Side-chain swaps in a minibinder against bacterial ApaG

A tryptophan on a β-strand of ApaG, a bacterial protein associated with cobalt and magnesium efflux, lies at the site occupied by a 69-residue minibinder. All structures and binding effects described here come from computation, not measurement.

Target sequence: MQAQIKVTALPKYEPLHEVQGAQHVFSYTIIIENLSKETVQLRRRHWFIADGDIDDREVEGEGVIGEQPILEPGESFEYQSWSPMISEYGSMKGYYTFTTMNNETFKVEIPQFLLMPDYLLN

Starting binder: MVEELFEKYKPIAVAVIRRKDGSVEYKLIYEDEEDESLEEIINLFLSPEGKKIDSIVIYGPDGKKKQII

Predicted complex (target, then binder):
């Protein structure tokens, strides 16, 4: 199973007053669409995070928001998560690991997106 | 399990911290401690200890949840 899962990422800057310890927090909404003819299950997430110019972090774990959703052909799954940052800008990219009903595993790329507050955009 | 904690202790939120070794920690968050509790959780994630964390999911009493990356 390859290339028929679409991942859309929609980041948003959250005002600092909501979280004191990180100084900068971004939310992001992920939409995952199964455009294939196979039923698949999301098993793991893997993120590569650039925190400005000062640090690179890697996050890997099971599922998303406590779930390992099963997506039948044509189904989609949407979730929101937060990314605390030390810097006021950065980027995220990564991949999800899925399995088919035959227990074959495959990875689906999450294309890079920027974490950029409005006051740094023209 | 999270539902039982809401019933028994009546927090405004429960953070479930799952580590890669399989251990699970529950942090009850009360209204007068919310900002401090969230700060502690984010600092944990950003510290070197954060590399041992599989996920942090914060549940509300209405069933809504948020994940820290």
């Amino acid at each position: 199973m390859q290339a028929q899962i679409k991942v859309t990422a929609l980041p948003k800057y959250e005002p600092l007053h909501e979280v004191q310890g990180a100084q900068h927090v971004f939310s992001y909404t992920i939409i995952i669409e199964n455009l294939s003819k196979e039923t698949v299950q999301l098993r793991r997430r893997h993120w590569f995070i650039a925190d400005g110019d000062i640090d690179d972090r890697e996050v890997e774990g099971e599922g998303v928001i406590g779930e390992q959703p099963i997506l039948e052909p044509g189904e989609s799954f949407e979730y929101q998560s937060w990314s605390p940052m030390i810097s006021e800008y950065g980027s995220m990219k990564g991949y999800y690991t899925f399995t088919t009903m035959n227990n074959e595993t495959f990875k689906v790329e999450i294309p890079q997106f920027l974490l950029m507050p409005d006051y740094l955009l023209n | 399990m999270v539902e039982e904690l809401f019933e028994k202790y009546k927090p405004i939120a429960v953070a479930v911290i799952r580590r890669k070794d399989g251990s699970v920690e529950y942090k009850l968050i009360y209204e007068d401690e919310e900002d401090e509790s969230l700060e502690e959780i984010i600092n944990l994630f950003l510290s070197p200890e954060g590399k041992k964390i599989d996920s942090i999911v914060i549940y509300g009493p209405d069933g809504k949840k948020k994940q820290i990356i």

The tryptophan is target Trp82, and the binder's fourth strand pairs with its backbone through Gln67. The binder's second helix rests against target Gln20, Val59 and Pro84, while its third and fourth strands both meet target Ile65. Each candidate is made from, and compared with, the best design so far, called the template.

The first candidate carries Asn43Arg, in the second helix, and the swap is predicted to be tolerated. The asparagine has no stable partner on the target, and the longer arginine only grazes target Gln23. The added charge appears to gain nothing, and the template keeps Asn43.

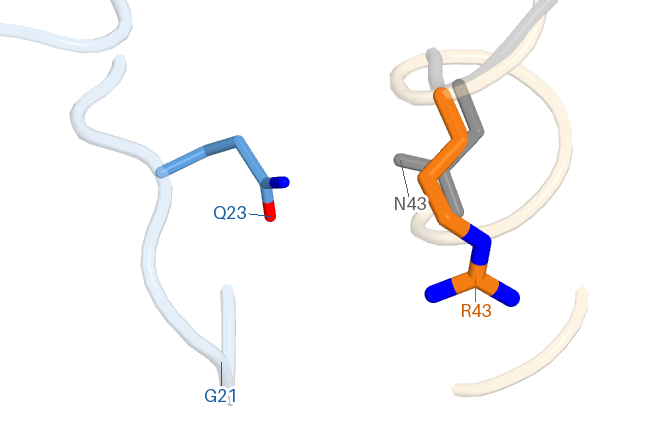
Asn43Arg near target Gly21 and Gln23, with the old side chain in gray, the new one in orange and target residues in blue. Only one of the repeated predictions is pictured each time, with dashes for its possible hydrogen bonds; the discussion ignores those that don't recur across predictions.

With Ile53Asn in a loop and Gln67Trp in the fourth strand, predicted affinity falls sharply. In the template, Ile53 only brushes target Glu60, whereas Gln67 lies against target Val64 and Ile65 and hydrogen-bonds to the Ile65 backbone. A bulky indole may be unable to take that place, but the candidate cannot be positioned reliably, and the two swaps cannot be judged separately.

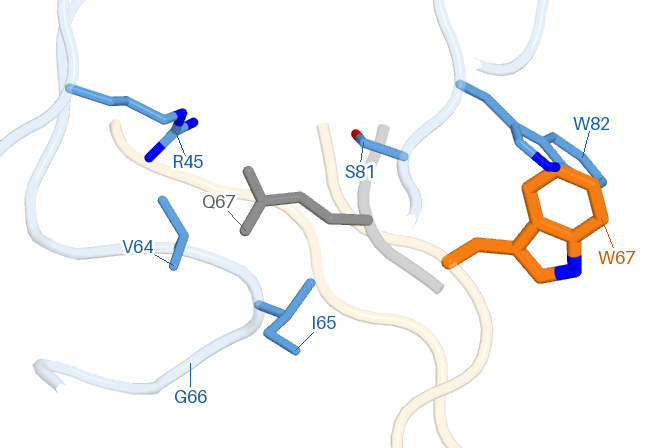
Gln67Trp, with the candidate laid onto the template's pose, near target Val64, Ile65, Ser81 and Trp82.

Ile69Pro, at the binder's C-terminus, comes out ahead in the prediction. The isoleucine contacts target Trp47, Ile49, Val59 and Met92. Proline keeps Val59 and a backbone hydrogen bond to target Arg45, and meets target Tyr28 and Ser83. Binder Phe45 also gains contact with target Arg57, and binder Gln67 with target Arg45. The ring may steady the chain end enough to offset lost backbone bonds to target Ser81 and Trp82. This candidate becomes the template.

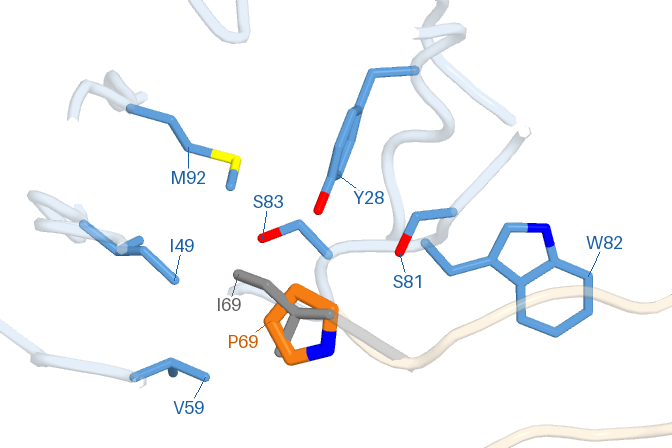
Ile69Pro among target Tyr28, Ile49, Val59, Ser83 and Met92.

Ile68Ser changes the neighboring loop residue, and the modelled interface deteriorates severely. Isoleucine covers target Trp82 and Pro84, while serine holds no lasting contact, and binder Lys66 also leaves Trp82. A small polar side chain probably cannot shield these two rings from water, and a new contact between binder Ile41 and Trp82 does not compensate.

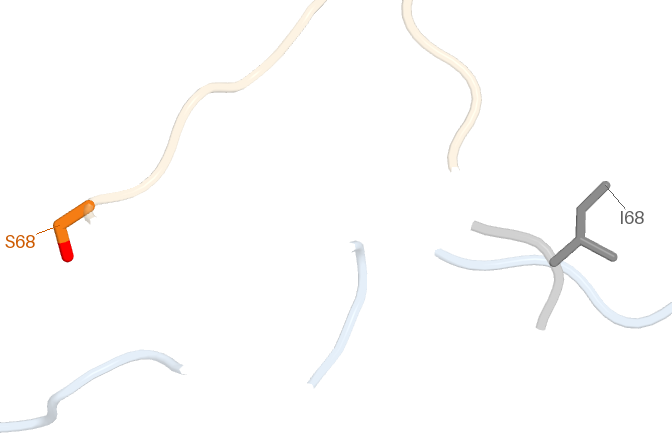
Ile68Ser, with the old binder laid onto the new pose and no target residue near enough to be drawn.

Gly60Tyr, in the third strand, leaves predicted affinity about level. The glycine makes no consistent target contact, and the tyrosine just reaches target Trp82. There seems to be room for a ring here but little surface for it to bury. The template is unchanged.

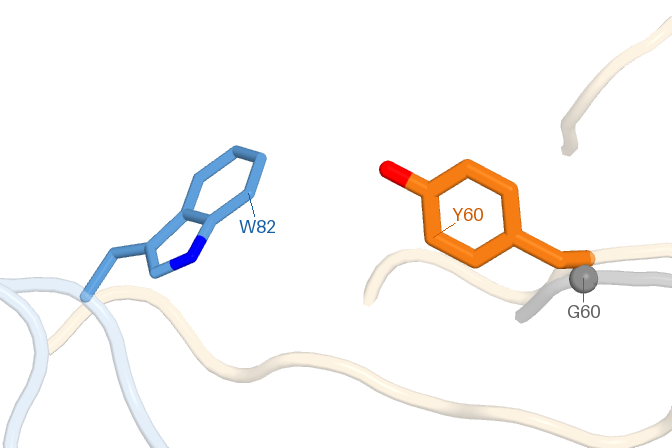
Gly60Tyr beside target Trp82.

Asp54Tyr and Lys65Tyr, in the third and fourth strands, are together predicted to be damaging. Tyr54 removes a negative charge close to target Glu62 but gives up the aspartate's hydrogen bond to that residue's backbone. Lys65 forms a salt bridge with target Glu67 and a hydrogen bond to the backbone of target Ile65; Tyr65 makes neither and merely skims target Gln80. The loss of polar bonds at either position could account for the result.

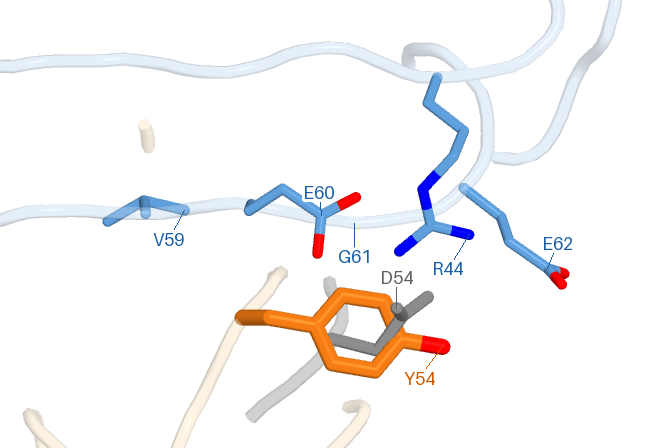
Asp54Tyr near target Glu60, Gly61 and Glu62.

When Gly60Tyr is combined with Lys66Val, in the fourth strand, predicted affinity rises. The lysine contacts target Trp82, and the valine lies against both Ser81 and Trp82. Binder Ile58 now reaches the tryptophan too, while Tyr60 remains at its margin. Valine's branched, nonpolar side chain suits both a strand and an aromatic neighbor. Since Gly60Tyr alone is neutral, the gain probably comes from Lys66Val, although it could depend on the pair. Both swaps enter the template.

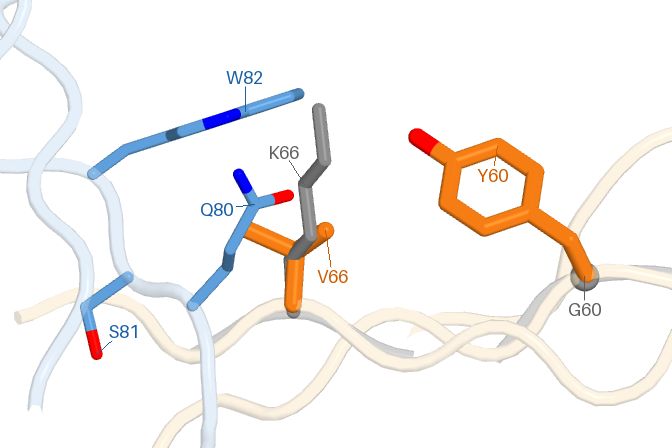
Lys66Val and Gly60Tyr alongside target Gln80, Ser81 and Trp82.

Pro69Phe, at the chain end, comes out behind in the prediction. Besides the proline's partners, target Val59 and Ser83, the phenylalanine reaches target Ile49, Arg57, Pro84 and Met92. However, binder Phe45 and Leu46 both lose target Pro84, and binder Ile42 loses target Gln23. The large ring appears to win its contacts at the expense of the second helix.

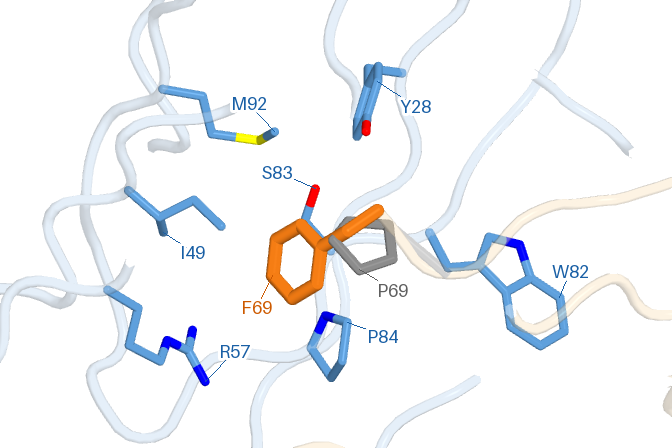
Pro69Phe among target Ile49, Arg57, Ser83, Pro84 and Met92.

For Leu46Glu, in the second helix, predicted affinity is lower. Leucine sits against target Gln23, Pro84 and Ile86, and glutamate trades these contacts for a salt bridge with target Arg57. Binder Glu39 also parts from target Gln20. The ion pair seems a poor exchange for covering a largely nonpolar patch.

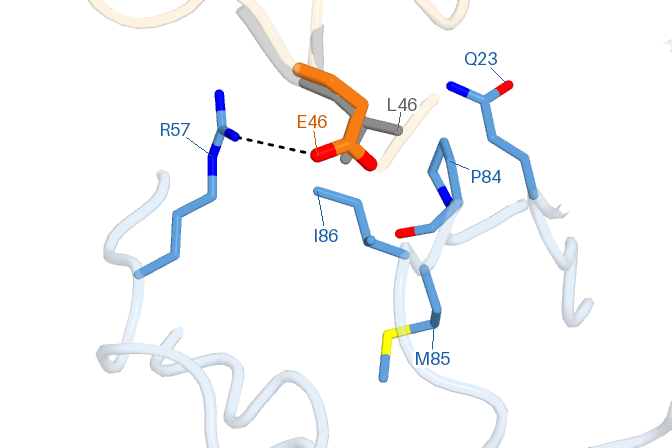
Leu46Glu with target Gln23, Arg57, Pro84 and Ile86.

Gln67Lys, in the fourth strand, is predicted to be strongly damaging. Lysine retains the backbone pairing with target Trp82 but loses the one with target Gln80, along with the glutamine's hydrogen bond to the backbone of target Ile65 and its contacts with target Arg45 and Val64. Binder Lys65 also lets go of Ile65. A neutral amide, able to donate and accept hydrogen bonds, probably fits beside this backbone and an arginine better than a positive charge does.

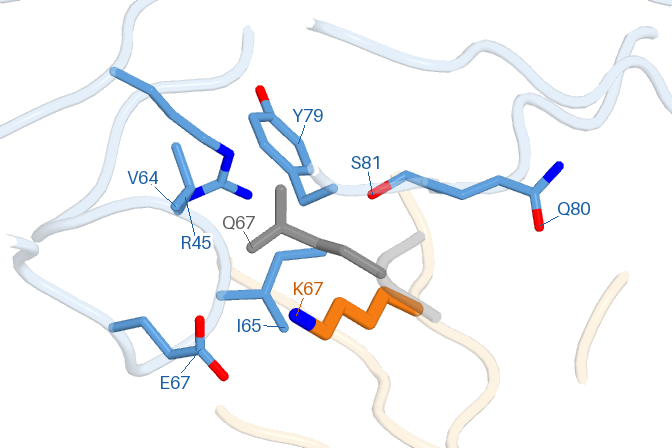
Gln67Lys near target Arg45, Val64, Ile65, Gln80 and Ser81.

With Leu38Arg, in the second helix, the modelled interface deteriorates. Leucine scarcely reaches target Trp82, whereas arginine rests against it, and no contact is lost elsewhere. The contacts do not explain this result, and Leu38 stays.

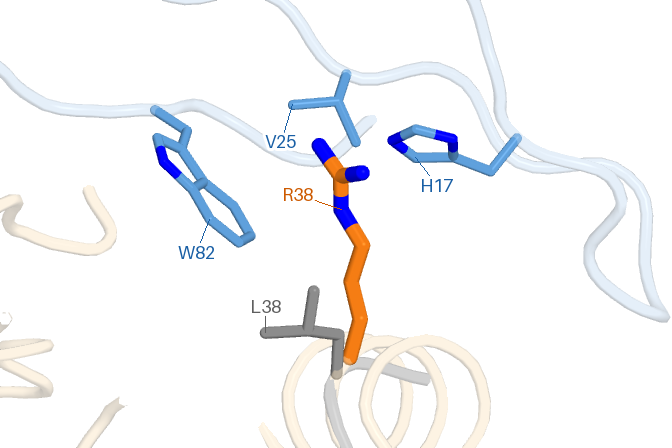
Leu38Arg near target His17, Val25 and Trp82.

Glu39Asp, one position along the helix, makes little difference to the prediction. The shorter acid keeps the charge and the contact with target Val19 but no longer reaches target Gln20, which suggests that this contact contributes little. The template retains Glu39.

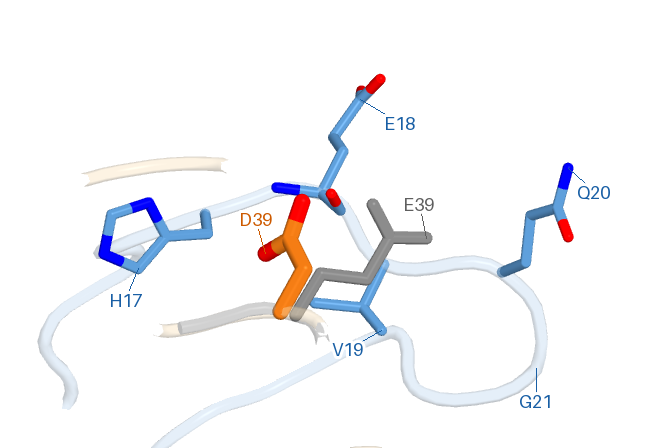
Glu39Asp beside the target segment from His17 to Gly21.

The candidate pairing Asp35Thr, in the second helix, with Val66Phe, in the fourth strand, has lower predicted affinity. Position 35 stays peripheral, exchanging a faint contact with target Val19 for one with target Glu18. Phe66 keeps target Trp82 but meets Gln80 in place of Ser81. The ring may fit this strand less closely than valine, though this candidate alone does not separate the swaps.

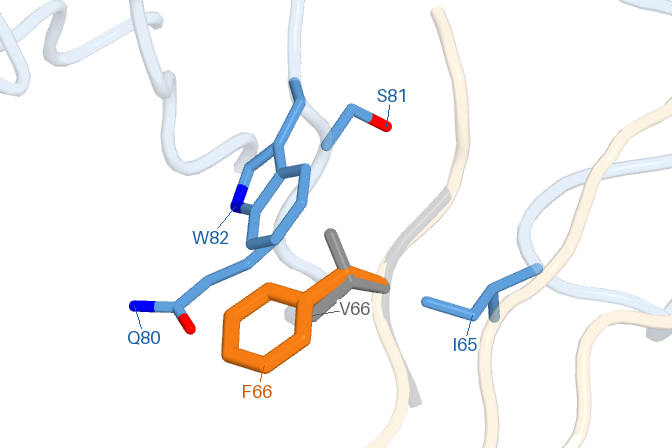
Val66Phe near target Ile65, Gln80, Ser81 and Trp82.

Asp35Thr together with Pro69Phe comes out behind the template in the prediction. Threonine, like aspartate, only grazes target Val19. Phe69 again reaches target Pro84 while binder Phe45 and Leu46 lose it, and a new salt bridge between binder Lys20 and target Glu60 does not rescue the design. The resemblance to Pro69Phe alone points to that swap as the likely cause.

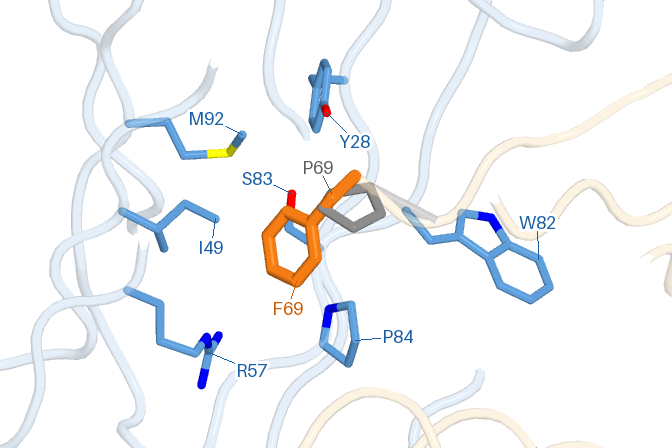
Pro69Phe with target Ile49, Arg57, Trp82, Pro84 and Met92.

Val57Lys, in the third strand, makes predicted affinity fall steeply. Lysine keeps the valine's contact with target Ile65 and extends to target Gly66. Meanwhile, binder Asp54 loses target Gly61 and its hydrogen bond to the Glu62 backbone, and binder Phase45 leaves target Val59. A long charged chain against the nonpolar Ile65 may shift the binder, at a cost that new contacts, including a salt bridge from binder Lys51 to target Asp55, do not repay.

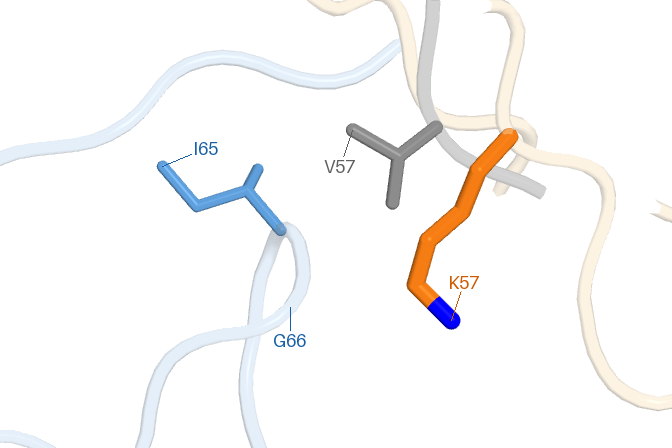
Val57Lys beside target Ile65 and Gly66.

Ile42Phe, in the second helix, is predicted to be advantageous. Isoleucine contacts target Gln23 and Pro84, whereas phenylalanine spans target Val19, Val25, Trp82 and Pro84. The ring plausibly fills a hydrophobic space too wide for isoleucine. Binder Gln67 also adjusts, moving off target Val64 and Ile65 onto Tyr79 while keeping its hydrogen bond to the Ile65 backbone. Phe42 is carried into the template.

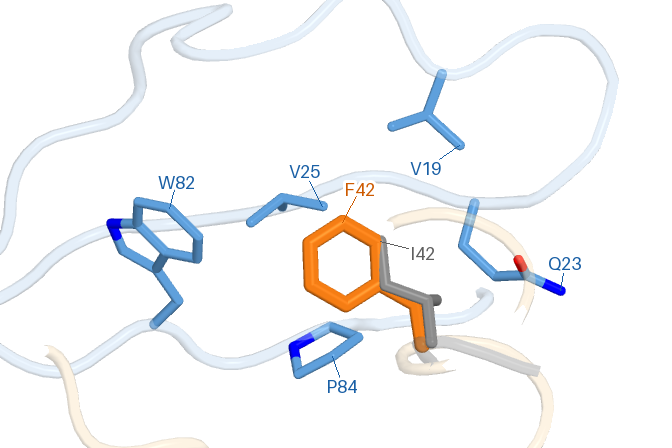
Ile42Phe among target Val19, Gln23, Val25, Trp82 and Pro84.

Val66Phe, made alone on this template, lowers predicted affinity. The side chain again keeps target Trp82 and exchanges Ser81 for Gln80. Binder Gln67 returns to target Val64 and Ile65 but loses Tyr79 and a backbone hydrogen bond to Ser81, and binder Asn43 loses its hydrogen bond to target Gln23. This supports the inference that the ring fits poorly here, and it could also explain the earlier result with Asp35Thr.

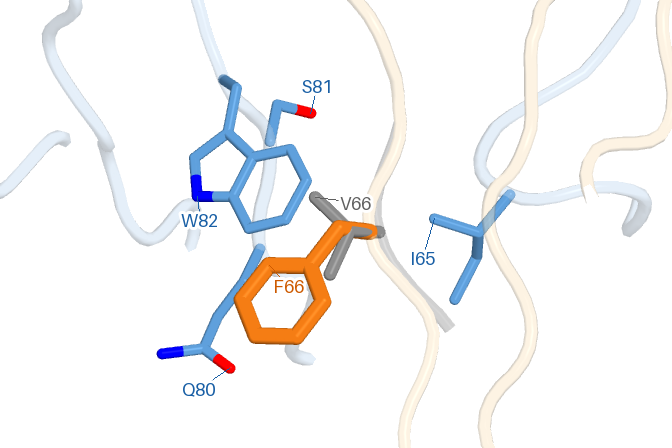
Val66Phe alongside target Ile65, Gln80, Ser81 and Trp82.

The best design overall carries Ile42Phe, Gly60Tyr, Lys66Val and Ile69Pro, and it comes out far ahead of the start in the prediction, with a confidently modelled interface.

Final binder: MVEELFEKYKPIAVAVIRRKDGSVEYKLIYEDEEDESLEEIFNLFLSPEGKKIDSIVIYYPDGKKVQIP

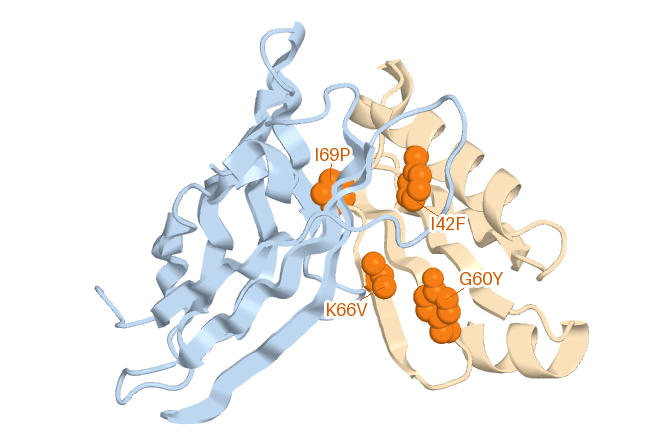
The final complex, with the target in pale blue, the binder in pale orange and the side chains that differ from the start as orange spheres.

Against ApaG, the predictions favor close nonpolar cover of target Trp82 and Pro84 and their surroundings. The binder supplies this with an aromatic ring at position 42, leucine at 46, a compact valine at 66 and isoleucine at 68, supported by Phe45 and Ile58. At binder position 69, proline is preferred to both isoleucine and phenylalanine. Around target Ile65, the favored binder has a small hydrophobic residue at 57 and glutamine at 67, whose side chain bonds to the target backbone while its main chain pairs with the Trp82 strand. Binder Asp54 and Lys65 add polar bonds that appear worth keeping, although they are tested only together. Binder positions 39, 43 and 60 tolerate the swaps tried.

The predictions disfavor arginine at binder position 38, glutamate at 46, lysine at 57 or 67, serine at 68 and phenylalanine at 66 or 69. They reward added bulk where it appears to fill open hydrophobic space, as at 42, but not extra contacts or salt bridges gained by disturbing the helix on Pro84 or the hydrogen bonds to the target's backbone.